# Tuning a Minibinder Against a Nif11 Domain Protein

The starting design was a helical minibinder of 89 residues, and the prediction could not place it on its target with any confidence. That target was a Nif11 domain-containing protein from Desulfobacteraceae, or possibly one domain of it.

Target sequence: MTIQNALSFIRQGQHDNDLRIKLIKAETGDTRQKILDQKDLIFTPEEFEEAYSLSLFKCQHQEDADALMAFRMWWIMLCRSPDADVTSP

Starting binder: SMSSKERLAAKIEAAIRAQAEVLLKLDKKALTGPYDLDAIERALNAIVEEKLGGESEAVLEQIRRVVKNLVKNFDEIVRARKEARAERQ

Here is the predicted structure of the unmutated complex.
């Protein structure tokens, strides 16, 4: 688990459609972690947020920042929902 | 004191987190029935106005572009999860 893994995940997650689809279809957080582990992309939520902040700061073009913000939101939605059965009222 | 760039970043972060909360609540309902992407986009844009309404038009336009991508990503996630759920049953 490292910030470097989270940085790598942000790069790959924005461009690798096969990875994105595998993560979307994963029904549980354990399955998502296995997918990431197989690609050596294990990180904590805190490491992801720090990597996101670094990546956003380094964006040279507005389009890159827009895409990065949407990617972060994609990951947040993916991680917070149905593994927990999205049962929070 | 915080710079204006840092203060803007905090406002954007607050908006993104509020939008995530809305999408998380809608995700549960969307998995069991139809959903209205235009209504979702309107709800997310209402948060933009609430959290960022005093910012420049350039900032507002940026975040509205992010909202469009969020709506697209929501649709993608829900469709993939409905498929995975059907396969499990």
């Amino acid at each position: 688990m490292t910030i470097q893994n989270a940085l790598s995940f942000i790069r790959q997650g924005q461009h690798d459609n096969d990875l994105r689809i595998k993560l979307i279809k994963a029904e549980t957080g354990d399955t998502r972690q296995k997918i990431l582990d197989q690609k050596d992309l294990i990180f904590t939520p805190e490491e992801f947020e720090e990597a996101y902040s670094l990546s956003l700061f380094k964006c040279q073009h507005q389009e890159d920042a827009d895409a990065l913000m949407a990617f972060r939101m994609w990951w947040i939605m993916l991680c917070r929902s149905p593994d927990a059965d999205v049962t929070s009222p | 004191s915080m710079s204006s760039k840092e203060r803007l970043a905090a406002k954007i972060e607050a908006a993104i987190r509020a939008q995530a909360e809305v999408l998380l609540k809608l995700d549960k309902k969307a998995l069991t029935g139809p959903y209205d992407l235009d209504a979702i986009e309107r709800a997310l844009n209402a948060i933009v106005e609430e959290k960022l309404g005093g910012e420049s038009e350039a900032v507002l336009e940026q975040i509205r572009r992010v909202v469009k991508n969020l709506v697209k990503n929501f649709d993608e996630i829900v469709r993939a999860r409905k498929e995975a759920r059907a396969e499990r049953q």

All structures and outcomes here came from computer prediction, with nothing measured in an assay. Each round mutated the best design so far, called the baseline, and a variant was carried forward only if it ranked higher.

## Round 1: L70N

Binder L70, in helix 3, became asparagine; without a reliable starting pose, the leucine had no contacts to assign. The variant ranked far higher and became the baseline. The binder now had a defined position, with its N70 against target M73. A compact polar side chain apparently suited this spot better than leucine, although one contact hardly explained so large a gain.

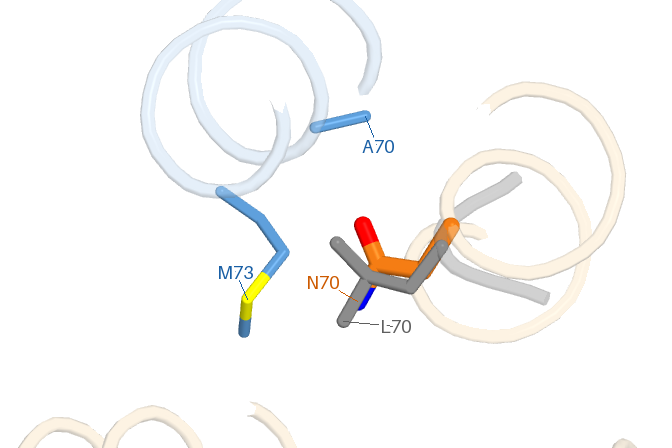
L70N beside target A70 and M73, with the old side chain in gray, the new one in orange and target residues in blue. Dashes in these pictures mark polar contacts in a single prediction; a bond that most other predictions lack is treated as absent in the text.

## Round 2: E13W/I16E

In binder helix 1, E13 formed a salt bridge with target R72, while I16 grazed target M69, R72 and M73. Changing them to tryptophan and glutamate was predicted to be severely damaging. No dependable pose remained. Either removing the charge pair or putting a charge near two methionines could have been responsible.

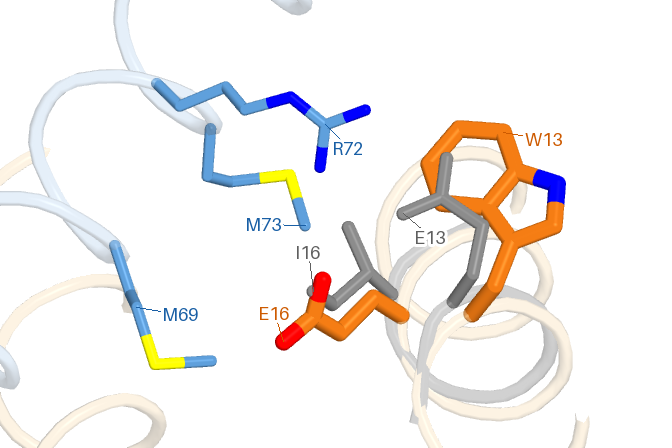
E13W/I16E laid onto the earlier design's pose, with target M69, R72 and M73.

## Round 3: E21Q/R81K

Binder E21, in helix 1, had no consistent target partner, and R81, in helix 3, brushed target I24, M77 and L78. The glutamine and lysine variant came out far behind in the prediction. Binder Q21 still had no partner, and K81 only skimmed target I24. Packing also disappeared between binder L23 and target M73, and between the two chains' Q62 residues. These losses suggested a wider shift, attributable to neither mutation alone.

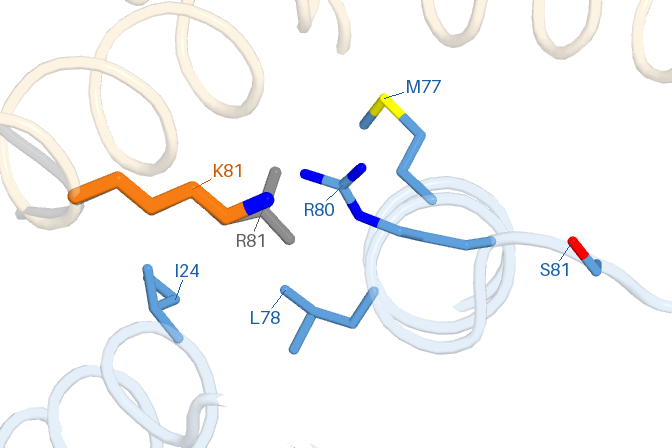
R81K with target I24, M77, L78, R80 and S81.

## Round 4: A80S/R88K

In helix 3, binder A80 rested on target I24, while binder R88 formed a salt bridge with target E27 and a hydrogen bond to the backbone of target K25. The double mutant ranked far lower. Serine kept the I24 contact, but lysine scarcely reached E27. Binder R81 gained a hydrogen bond to the target's I24 backbone, whereas binder E76 and E87 lost their links to target W74 and K25, respectively. Lysine may have been unable to reproduce arginine's bonding, though serine could also have contributed.

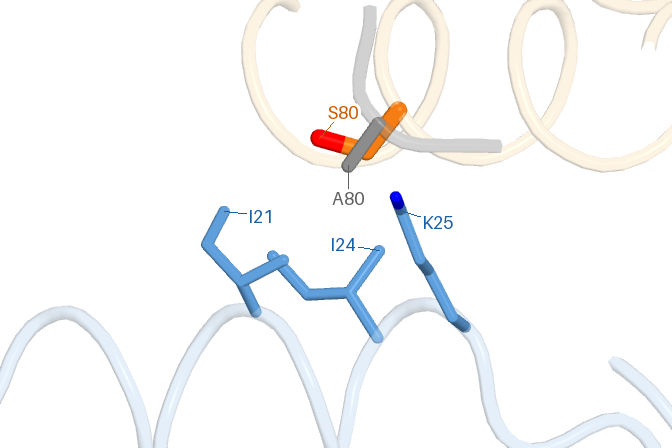
A80S with target I21, I24 and K25.

## Round 5: E13W

Tryptophan replaced binder E13, the salt-bridge partner of target R72, this time as a single mutation. It was predicted to be strongly deleterious, and the binder again could not be placed reliably. E13W was thus enough to reproduce the result of round 2, through lost charge, added bulk or both. The effect of I16E remained unknown.

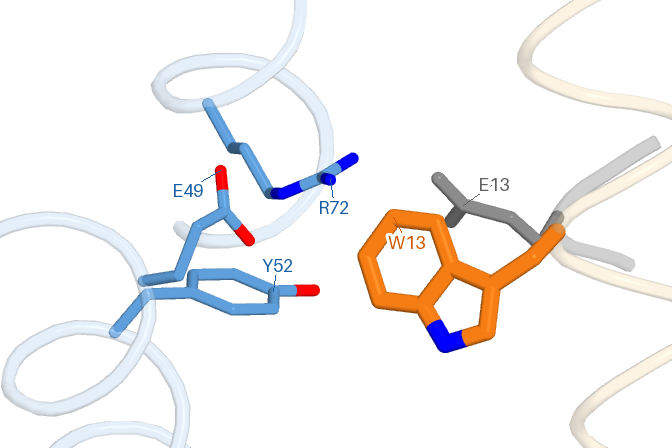
E13W with target E49, Y52 and R72.

## Round 6: E13Q/A80S

Binder E13, paired with target R72, became glutamine, and binder A80, lying on target I24, became serine. The prediction put this variant far behind. Glutamine made only glancing contact with target Y52 and R72, while serine stayed on I24. As in round 4, binder R81 gained its backbone hydrogen bond and binder E76 lost its bond to target W74. Glutamine is close to glutamate in size, so the missing charge was a plausible cause, but A80S could not be excluded.

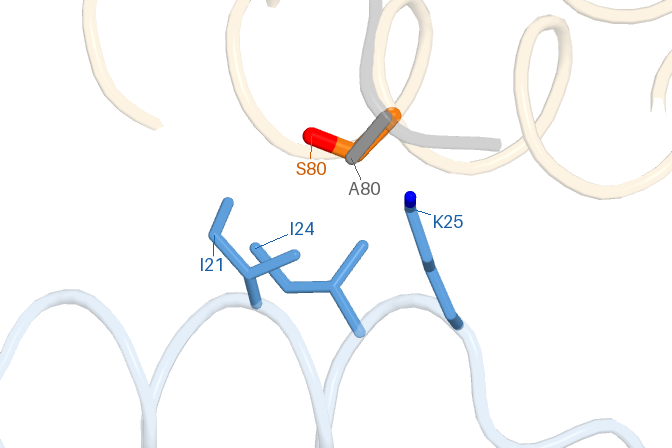
The A80S mutation of this pair, with target I21, I24 and K25.

## Round 7: E13R

Arginine reversed the charge of binder E13, which had paired with target R72. The variant ranked far below the baseline and had no trustworthy pose. Repulsion between the arginines probably compounded the loss of the salt bridge.

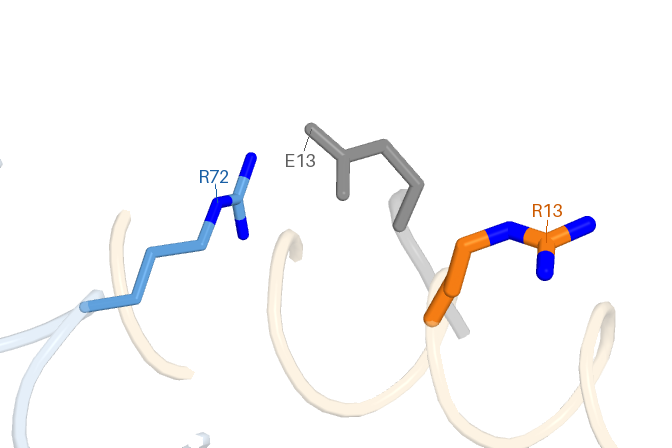
E13R with target R72.

## Round 8: N70F

Binder N70, in contact with target M73, became phenylalanine. The mutation was predicted to be highly damaging. The ring reached target M73 and M77, and binder V66 and R81 gained packing. However, binder A20 and L23 came off target M73, and binder N69 off target A70. The larger side chain seemed to win its contacts by displacing its neighbors.

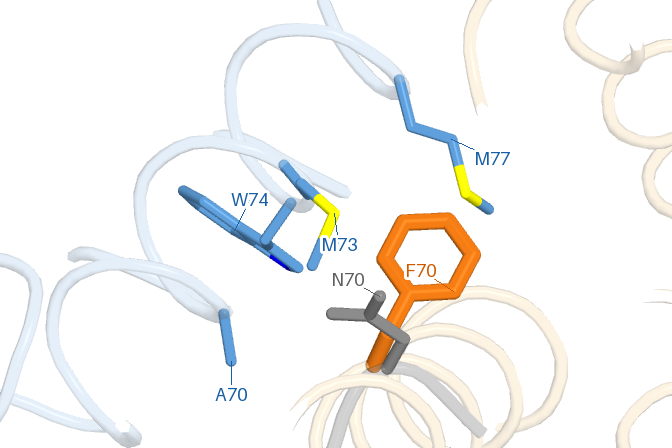
N70F with target A70, M73, W74 and M77.

## Round 9: V66F

Phenylalanine replaced binder V66, a helix 3 residue nestled against target D66 and M69. This design came out far behind in the prediction. The ring lay against target M69, A70 and M73, while binder L23 lost its contact with M73. Crowding around that methionine was again a likely explanation.

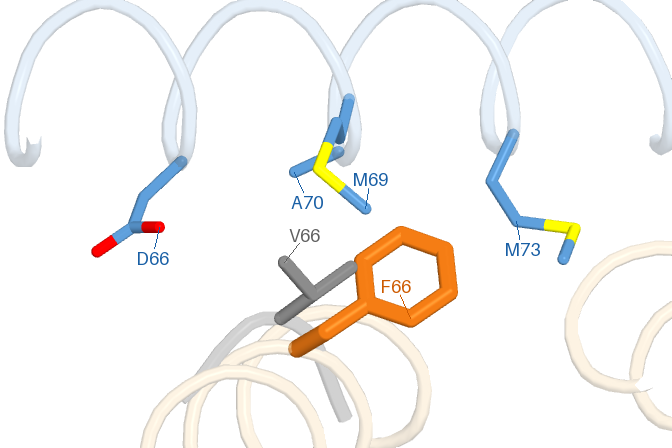
V66F with target D66, M69, A70 and M73.

## Round 10: R17E

Binder R17, in helix 1, sat close to two other positive charges, target R72 and R80. Changing it to glutamate was predicted to be beneficial, and R17E joined L70N in the baseline. The new side chain formed a salt bridge with target R80, presumably turning local repulsion into attraction.

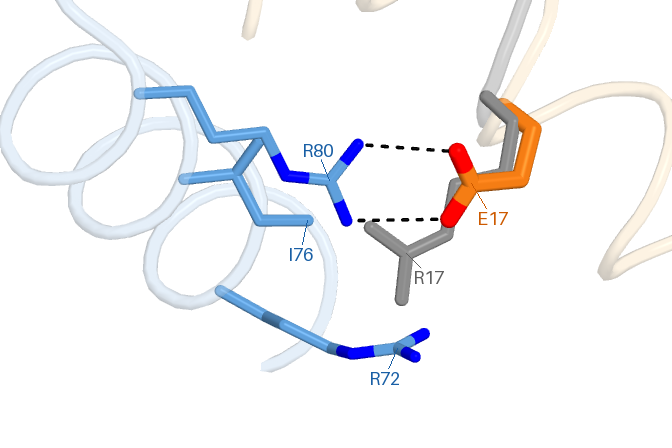
R17E with target R72, I76 and R80.

## Round 11: E87D

Binder E87, which formed a salt bridge from helix 3 to target K25, was shortened to aspartate. The mutation was predicted to be neutral and was not kept. Aspartate made no lasting target contact, suggesting that this bridge near the binder's end contributed little.

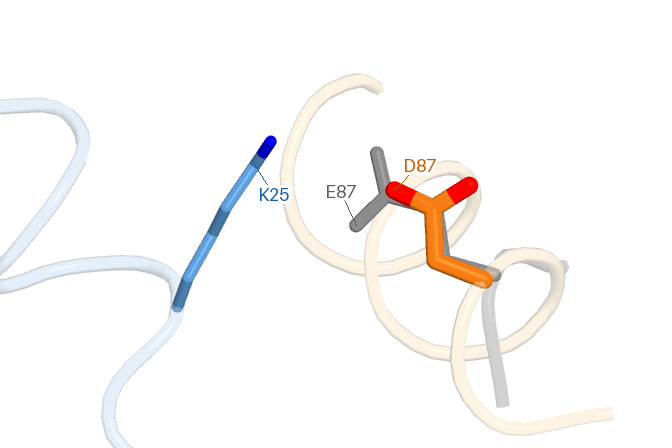
E87D with target K25.

## Round 12: Q62G/N73M

In helix 3, binder Q62 leaned on target Q62, while binder N73 packed against target W74 and hydrogen-bonded to target R20 and the A70 backbone. With glycine and methionine in their places, the design ranked far lower. Glycine only grazed target D66, and methionine met target F71 and W74 without either hydrogen bond. Binder D27 gained a hydrogen bond to target S81, and binder R81 approached the like-charged target R32. The missing bonds or glycine's tendency to destabilize helices could each have mattered.

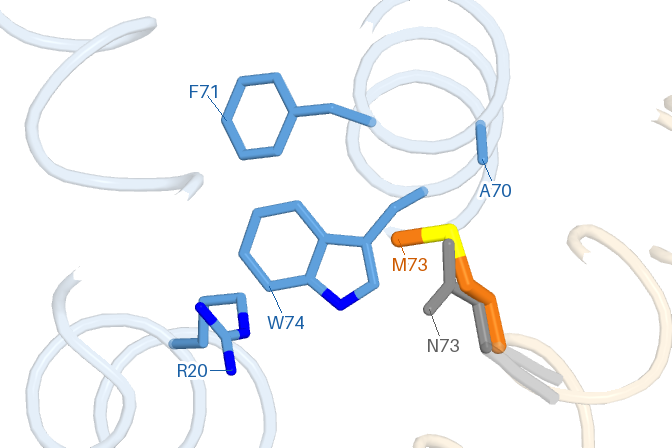
N73M with target R20, A70, F71 and W74.

## Round 13: N70R

Arginine took the place of binder N70 against target M73. It was predicted to be severely deleterious, leaving the pose uncertain. Leucine, phenylalanine and arginine had all trailed asparagine, consistent with a site preferring a small, uncharged polar residue.

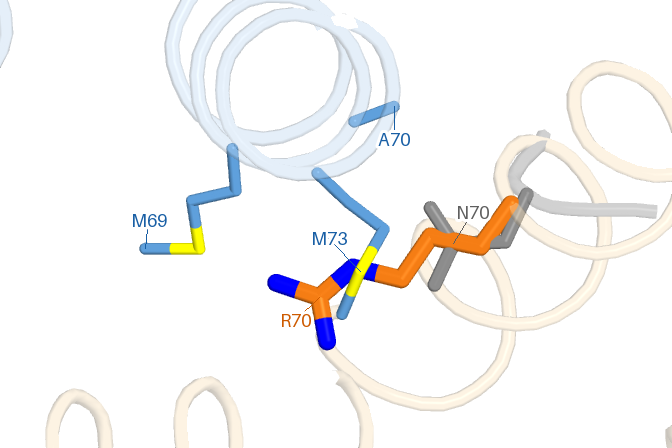
N70R with target M69, A70 and M73.

## Round 14: Q19M

Binder Q19, a helix 1 residue in faint contact with target M73, became methionine. The variant fell far behind in the prediction. Methionine touched M73 just as lightly, and binder N73 lost its hydrogen bond to target R20. The local contacts did not explain the size of the drop.

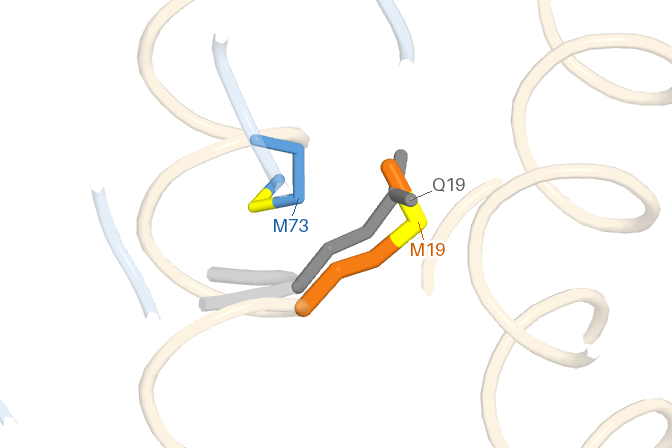
Q19M with target M73.

## Round 15: N73M

Methionine alone replaced binder N73, which touched target W74 and bonded to target R20 and the A70 backbone. The design ranked far lower, even without Q62G. Methionine packed against target A70 and W74 but made neither hydrogen bond, and binder E76 lost its salt bridge to target R20. Nonpolar contact apparently could not substitute for the amide's polar links.

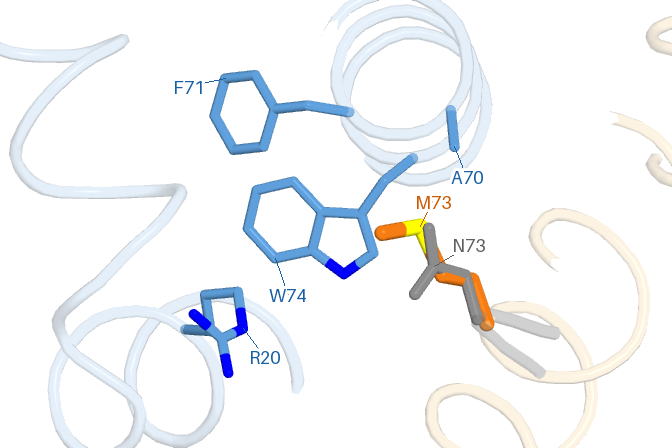
N73M alone, with target R20, A70, F71 and W74.

## Round 16: E17D

Binder E17, paired with target R80, became aspartate, one methylene shorter. The change was predicted to be strongly damaging. Aspartate formed its salt bridge with target R72 instead, and binder E83 lost contact with target K25. Reach probably mattered: R72 already had binder E13 as a partner, while R80 lost its bridge.

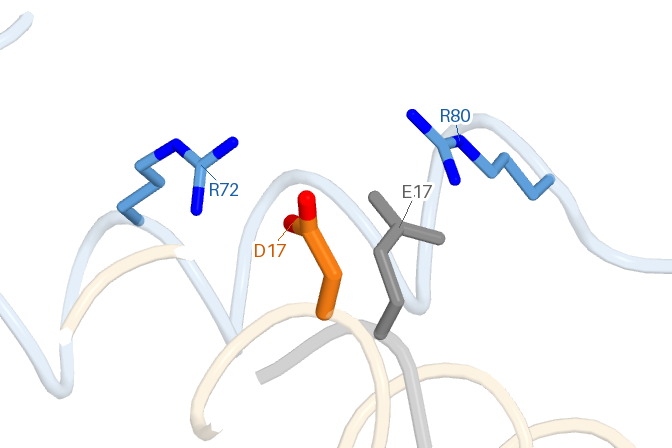
E17D with target R72 and R80.

## Round 17: E13Y

Tyrosine replaced binder E13, the partner of target R72. The variant ranked far lower. The ring hardly touched R72, which gained a bridge to binder E17, while binder N73 and E83 lost their links to target R20 and K25, respectively. Every replacement tried at position 13 had removed its negative charge, the simplest shared explanation for their outcomes.

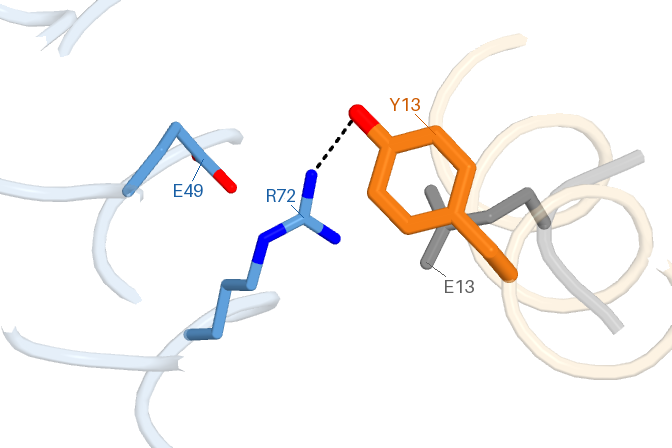
E13Y with target E49 and R72.

## Round 18: D27L/N69L

Binder D27, in helix 1, lay against target M77, and binder N69, in helix 3, against target A70. Making both leucine was predicted to be advantageous, and the pair entered the baseline. Binder L27 only brushed target M77 and S81, whereas L69 packed against target D66 and A70. Binder R81 gained packing with target I24 and E27 and a hydrogen bond to the I24 backbone. Binder E83 lost packing and E87 a salt bridge with target K25, and binder R88 lost packing with target E27. Better nonpolar fit may have helped, but neither leucine was tested alone.

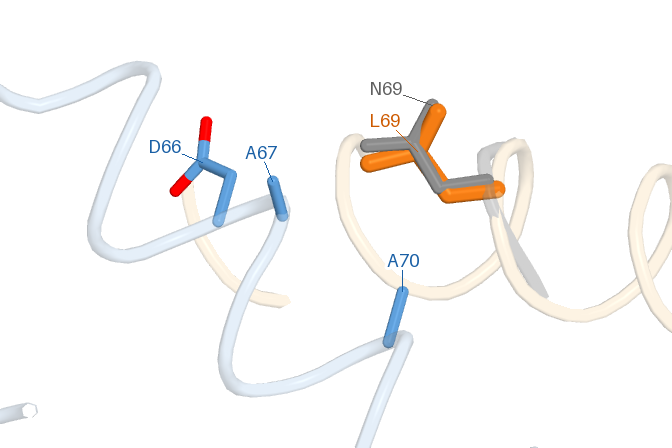
N69L with target D66, A67 and A70.

## What the predictions favored

The best design carried R17E/D27L/N69L/L70N, ranked far above the start and had a confidently predicted interface.

Final binder: SMSSKERLAAKIEAAIEAQAEVLLKLLKKALTGPYDLDAIERALNAIVEEKLGGESEAVLEQIRRVVKLNVKNFDEIVRARKEARAERQ

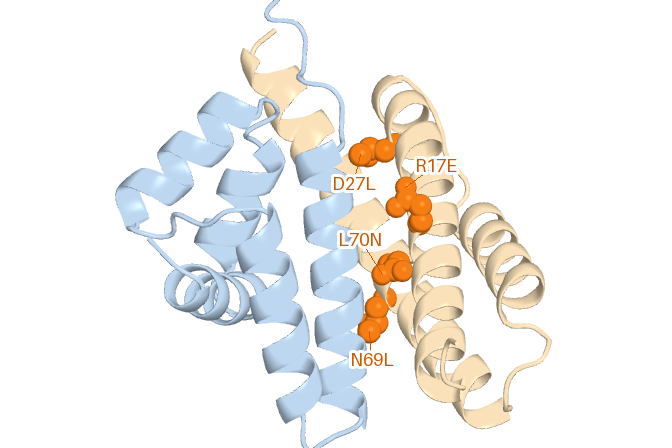
The final complex, with the target in pale blue, the binder in pale orange and side chains that differ from the start as orange spheres.

At the center, the predictions favored close nonpolar packing. Binder A20, L23, L24 and F74 covered target M73 and M77, while binder I77 met target I24, W74, M77 and L78. Binder V66 and L69 extended the contact across target D66, M69 and A70, and binder A80 and A84 lay along target I24 and K25. Asparagine was preferred at two binder positions: 70, against target M73, and 73, hydrogen-bonded to the target's A70 backbone.

Around that center, the predictions favored complementary charges. Binder glutamates at 13 and 17 paired with target R72 and R80, and even aspartate was a poor substitute at 17. Further salt bridges joined binder R65 to target D66, binder E76 to target R20, binder E83 to target K25, and binder R85 and R88 to target E27, though none of these residues was mutated alone.

The predictions argued against aromatic bulk at binder positions 66 and 70, methionine at 19 or 73, and losing the acid at 13. Opposite the target's R72 and R80, they disfavored positive charge and preferred acidic side chains long enough to give each arginine its own partner.